How can a small protein grip a surface that mixes oily helical patches, charged loops and a strand with backbone groups to satisfy? That is the problem posed by this site on GlbO, a group 2 truncated hemoglobin from Actinomycetes.

Target sequence: MTIPISPVPGEPRRGPAQPEQKQQSLYDMVGEETFRRIVHEFYRRVPDDPVLGPMYPADDLDGAEDRLRWFLVQYWGGPQTFNERRGHPRLRMRHMNFPVTPEARDHWLTIMSQALATVDDEALPAPARAAVWDHMVRVADMLINRE

Starting binder: SAEEFLALFLFGIDLLDVLDEMSQEEIVELFKSPKVARFFYYVYQPIYGDNAIIPLKNAKIRFERDKDGNDYIHLLDKEGNEL

Here is the predicted structure of the unmutated complex.
């Protein structure tokens, strides 16, 4: 089966994780520790959120934290750990029946905004902060069904 | 369903691991949703690159960017034939 992909409106195309040119990747600019802190601070807040907490696998939050960190790191030009690590003992939790609603999206982005705010501008300069935030907003938006 | 599949990503589950547990017929049915195909492409194409082949337990997924800049997902069996 061949499926044509409609372009995301207003989204410039992203290349592979590593830039091939002389330009430094965002990962090279901000480093592994910055992504680790953002993702850790996000997952630290999730269990207490009344909307998101019930949706997340309570016995695999560390695994979820690792996977989000590996994804973001690779997306922004870091190591390819996300591609290399597959297979999970917790796949049975995939049966959770939670539709992604505008409320869930808003809670997800609110917590991510709080996580980003824990990193100072020296570690995450304003242009990089805006780029990371825009990517997170676009990912969350693609999950939302309008009614 | 498409919505249930996509929600797993938000919850920190790698969608490739979910696809590894699906039959060829289930994968084909899932990717009939344009939303699934578009989200999967947006999330995984920047990571794997243009024209990449992603192996699964029961199938393969191939990204294509043609000479005109059009993007496609191909669902293939393990021998590389179109499903």
């Amino acid at each position: 089966m061949t499926i044509p992909i409609s372009p995301v409106p207003g989204e410039p195309r992203r290349g592979p994780a590593q830039p091939e040119q002389k330009q430094q990747s965002l990962y090279d600019m901000v480093g592994e520790e910055t992504f680790r802190r953002i993702v850790h601070e996000f997952y630290r807040r999730v269990p207490d959120d009344p909307v998101l907490g019930p949706m997340y696998p309570a016995d695999d939050l560390d695994g979820a934290e690792d996977r989000l960190r590996w994804f973001l790191v690779q997306y922004w030009g870091g190591p390819q750990t996300f591609n290399e690590r597959r297979g999970h003992p917790r796949l049975r939790m995939r049966h959770m029946n939670f539709p992604v609603t505008p409320e869930a999206r808003d809670h997800w982005l609110t917590i991510m905004s709080q996580a980003l705010a824990t990193v100072d501008d020296e570690a995450l300069p304003a242009p990089a902060r805006a780029a990371v935030w825009d990517h997170m907003v676009r990912v969350a938006d693609m999950l939302i069904n309008r009614e | 369903s498409a919505e249930e599949f996509l929600a797993l990503f938000l919850f920190g589950i790698d969608l490739l691991d979910v696809l590894d547990e699906m039959s060829q017929e289930e994968i084909v049915e899932l990717f009939k949703s344009p939303k699934v195909a578009r989200f999967f492409y947006y999330v995984y194409q920047p990571i794997y690159g243009d024209n990449a082949i992603i192996p699964l337990k029961n199938a393969k997924i191939r990204f294509e960017r043609d000479k005109d800049g059009n993007d496609y997902i191909h669902l293939l069996d393990k021998e590389g034939n179109e499903l």

All structures and effects here are computed, not measured, and rest on a model's assessment of the predicted interface. Each variant edits the best design so far and is compared with it.

Problem: If you try D20E in the binder, what do you anticipate for binding?

Solution: Essentially no predicted change, so D20 stays. Either acid in the binder's second helix forms a salt bridge with target R86, suggesting that extra reach adds little.

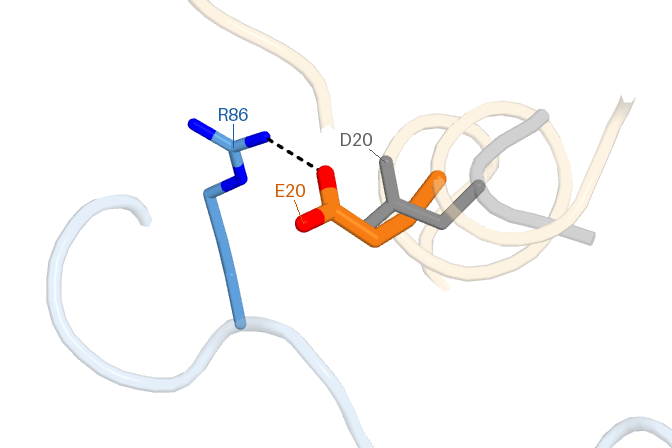
D20E beside target R86, with the old side chain gray, the new one orange and the target blue. In every panel, a dashed line is a polar contact in that particular model; the description keeps to bonds found in a majority of the models.

Problem: Suppose you swap in I73L. Is that an upgrade?

Solution: No, a predicted wash, and I73 stays. Both isomers, on the binder's second strand, pair with the backbone of target I3 and touch target I5. Leucine loses side-chain contact with I3, apparently at little cost.

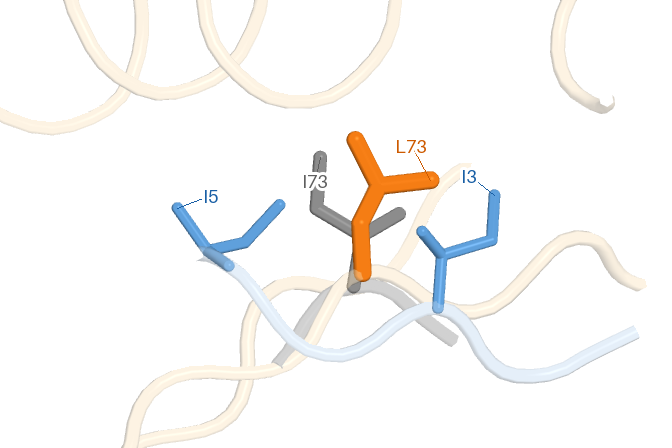
I73L with target I3 and I5.

Problem: Would the binder bind better or worse after V43Q?

Solution: Better, the model predicts, and the edit is kept. In the fourth helix, glutamine preserves valine's contact with target F71 and adds a hydrogen bond to target H135. Its amide probably suits this polar spot among oily neighbors.

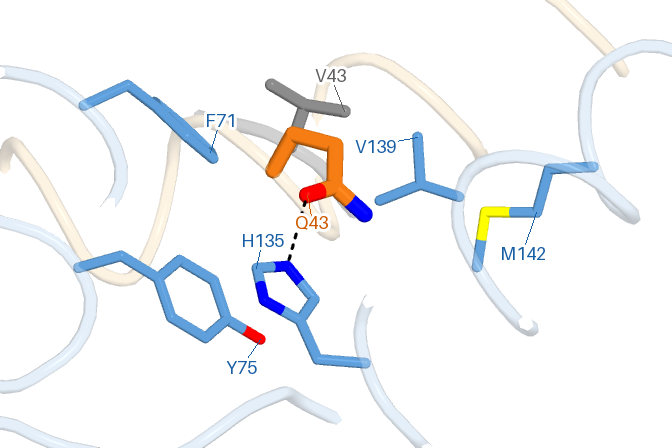
V43Q with target F71, H135 and their neighbors.

Problem: How should Y72S rank against the best design so far?

Solution: Below it in predicted binding, so Y72 stays. This second-strand tyrosine rests against target T2 and P4, which serine only grazes. A broad ring likely covers them better.

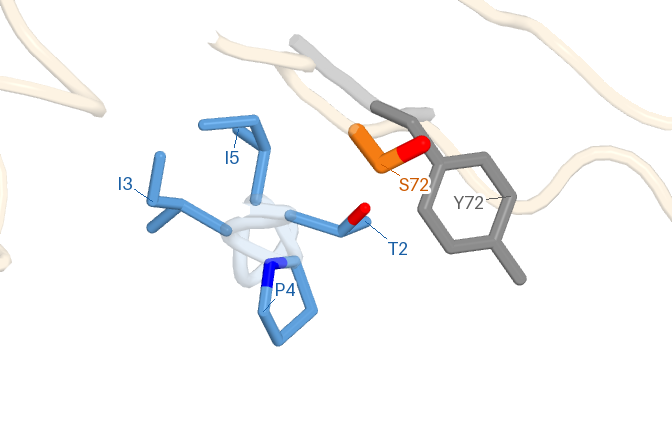
Y72S with target T2, I3, P4 and I5.

Problem: What outcome do you expect from G12E+Y41F+Y42D+Y72F?

Solution: A large predicted decline, and none is kept. Beforehand, binder loop residue G12 hydrogen-bonds through its backbone to target R67. In the fourth helix, Y41 touches target I5 and Y42 meets target R13, R14 and M142, while strand residue Y72 covers target T2 and P4. The variant cannot be placed reliably, so contacts cannot identify a culprit.

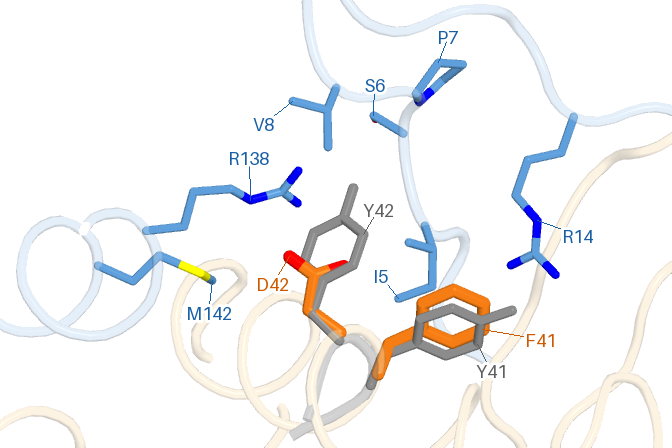
Y42D and Y41F with target residues including I5, R14 and M142.

Problem: Is swapping in F11L an upgrade?

Solution: Yes, a predicted upgrade, and it carries forward. Leucine in the first helix retains phenylalanine's contacts with target M55, Y56 and F98 and adds target M96, which binder L8 now touches too. The branched side chain may settle more easily into this hydrophobic patch.

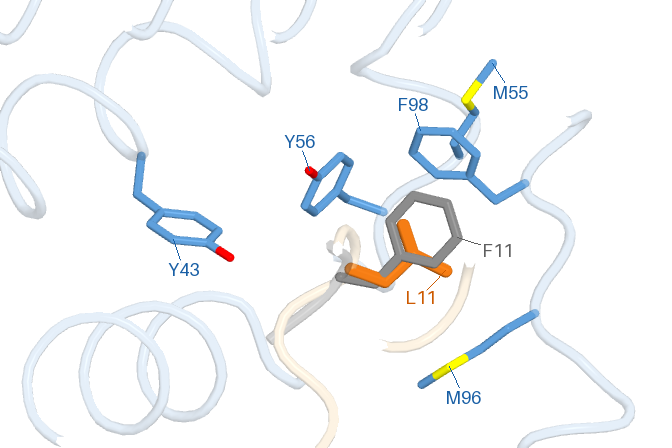
F11L with target Y43, M55, Y56, M96 and F98.

Problem: Is binding better or worse after D20N+D71L+L75V+E82I?

Solution: Far worse in the model, so all are dropped. Binder positions 20 and 71 lose salt bridges to target R86 and R14, respectively. Loop position 82 trades hydrogen bonds with target M1 and T2 for packing against M1, and strand position 75 loses target I3. The backbone pairing survives, suggesting that side chains matter too, though no edit is isolated.

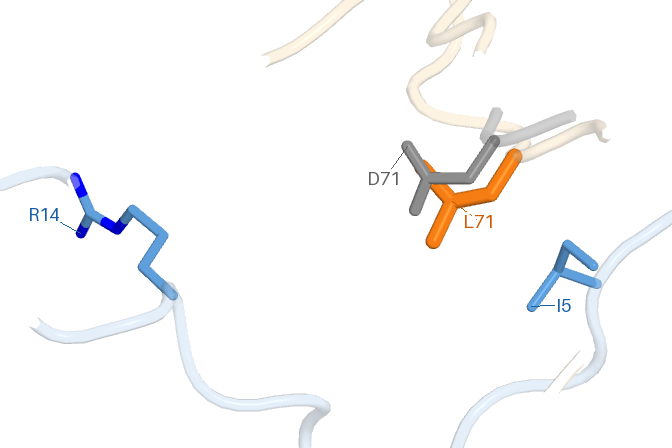
D71L with target I5 and R14.

Problem: Where does D20E rank when made on the present best design?

Solution: Level with it in predicted binding, and D20 stays. The salt bridge to target R86 again persists, so charge seems to matter more than length.

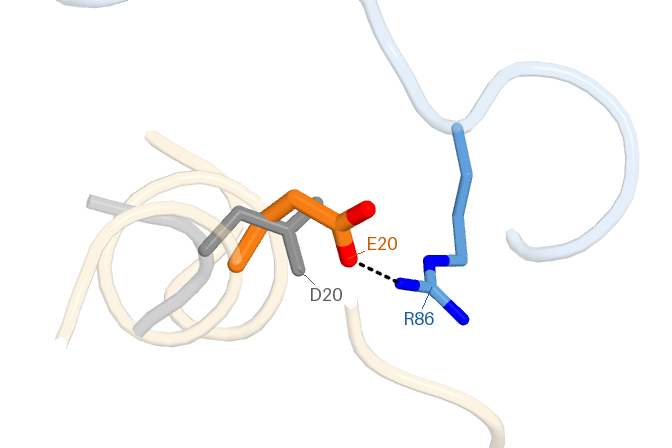
D20E with target R86.

Problem: If you try L11M+K35D+A37P+I73V, what do you anticipate?

Solution: A predicted decline, and the set is discarded. Methionine keeps target Y56 and F98 but loses M55 and M96. In the fourth helix, aspartate forfeits lysine's hydrogen bond to the target L143 backbone, while proline meets target I3 more closely than alanine but may strain the helix. Valine loses side-chain contact with I3. Any of these could contribute.

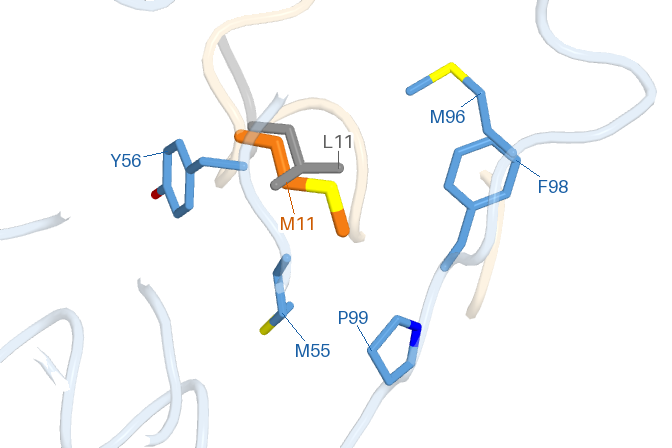
L11M with target M55, Y56, M96, F98 and P99.

Problem: Suppose Q43M goes in. Is that an upgrade?

Solution: No, a large predicted downgrade, so Q43 stays. Methionine touches target F71 and V139 but gives up the hydrogen bond to target H135. Since valine also trails glutamine, the polar tip is the likely advantage.

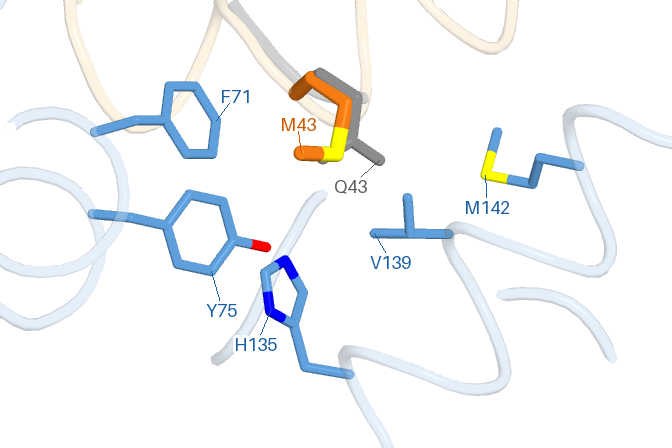
Q43M with target F71, H135, V139 and their neighbors.

Problem: Would the binder hold better or worse after F31D?

Solution: Much worse, by prediction, and F31 stays. This third-helix ring lies against target I3, whereas aspartate finds no lasting partner. Binder V28 and Y41 also lose target M1 and I5, respectively, suggesting that the charge disrupts a hydrophobic cluster.

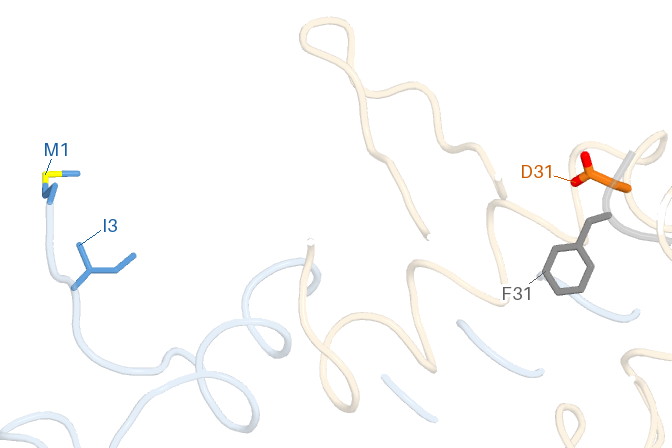
F31D with target M1 and I3.

Problem: How should V18M+D20W+Y48S+K57Q rank against the best design so far?

Solution: Far below it in computed binding, so none is kept. Tryptophan loses the salt bridge to target R86, and serine in the fourth helix only brushes target N83, where tyrosine packs. Binder position 18 touches target M93 either way, and loop position 57 has no stable contact before or after. The losses are plausible causes but cannot be separated.

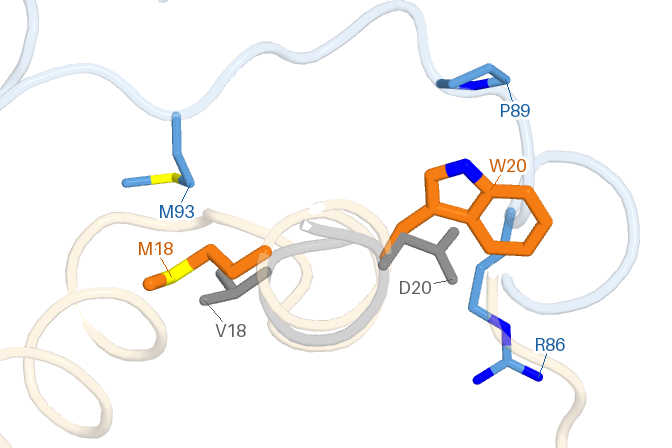
V18M and D20W with target R86, P89 and M93.

Problem: What do you expect from L83F?

Solution: Essentially no predicted change, and L83 stays. The binder's last residue goes from skimming target M1 to hydrogen-bonding with its backbone. Losses elsewhere, including binder E82's bond to M1, may offset that gain.

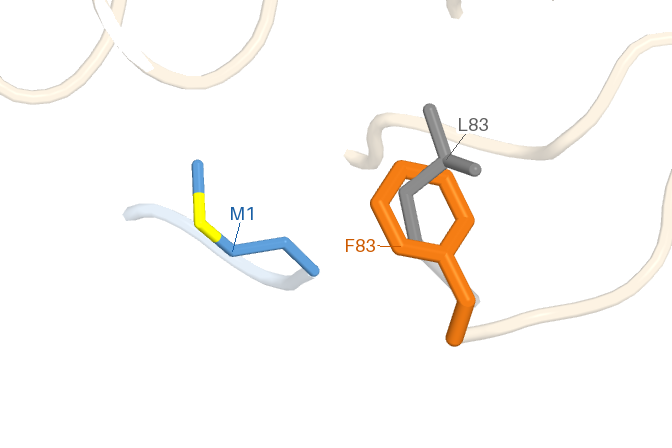
L83F with target M1.

Problem: Would E4D+L11F+A37K+I47L be an upgrade?

Solution: Yes, a predicted upgrade, and all carry forward. In the first helix, D4 gains a hydrogen bond to target N145 and a salt bridge to target R146, where glutamate has no lasting contact. Binder F11 trades target M96 for V100. In the fourth helix, K37 leans on target I3, which alanine only grazes, and L47 keeps isoleucine's aromatic neighbors while exchanging packing against target N83 for a backbone hydrogen bond. No edit earns individual credit, and the restored phenylalanine may simply be carried by the others.

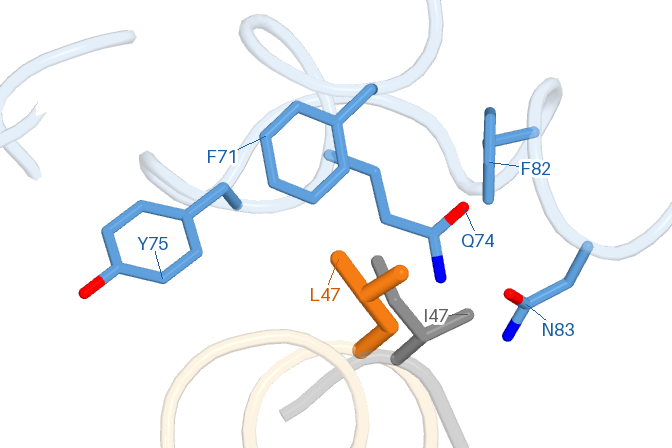
I47L with target F71, Q74, Y75, F82 and N83.

Problem: Is binding better or worse after L75F?

Solution: Worse, according to the model, so L75 stays. Both strand residues pair with the target M1 backbone and touch target M1 and I3. These contacts do not explain the decline.

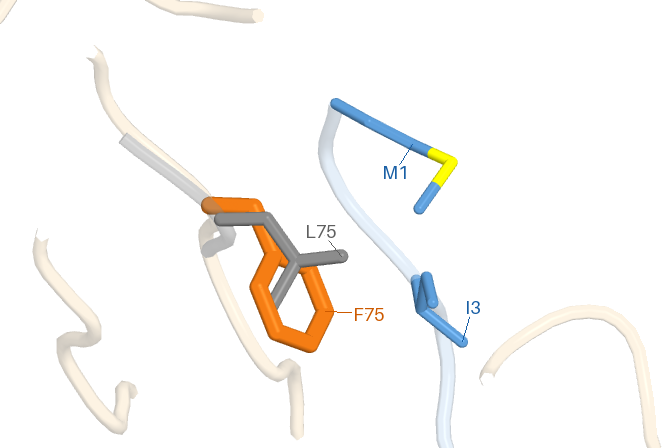
L75F with target M1 and I3.

Problem: Where should L8N rank against the best design so far?

Solution: Below it in predicted binding, and L8 stays. Asparagine loses this first-helix leucine's contact with target F98, and binder D4 lets go of target N145 and R146. A polar side chain probably suits the aromatic surface poorly.

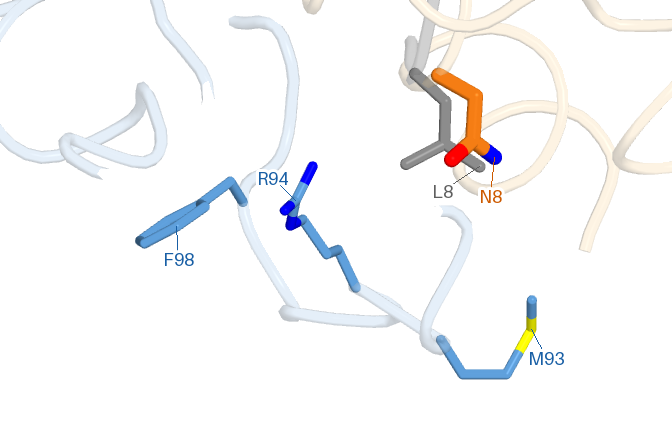
L8N with target M93, R94 and F98.

The overall best design carries E4D+A37K+V43Q+I47L and is predicted to bind far better than the start.

Final binder: SAEDFLALFLFGIDLLDVLDEMSQEEIVELFKSPKVKRFFYYQYQPLYGDNAIIPLKNAKIRFERDKDGNDYIHLLDKEGNEL

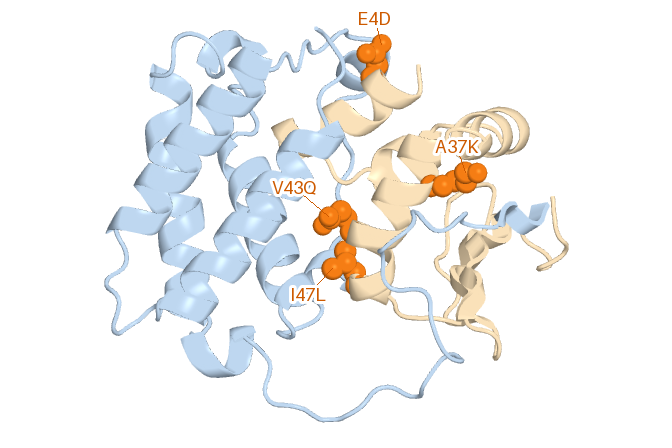
The final complex, with the target pale blue, the binder pale orange and side chains that differ from the start as orange spheres.

The predictions favor hydrophobic coverage with well-placed polar groups. The clearest preference is glutamine at binder position 43, reaching target H135 from beside target F71. In the first helix, binder positions 8 to 11 offer oily side chains to target M55, Y56, F98 and L143. Leucine beats phenylalanine at 11 when tested alone, although the final design has phenylalanine. Binder L47 covers target F71, Y75 and F82.

Binder positions 71 to 75 pair with the target's N-terminal strand, where the predictions favor tyrosine at 72, isoleucine or leucine at 73 and leucine at 75, supported by phenylalanine at 31. Acids at binder positions 4, 17, 20 and 71 meet target arginines, and either acid serves at 20, though no variant isolates the value of these charges.

The predictions argue against a nonpolar residue at binder position 43, an acid at 31, small polar residues at 8 or 72 and a ring at 75. More tentatively, they discourage removing the acids that face arginines.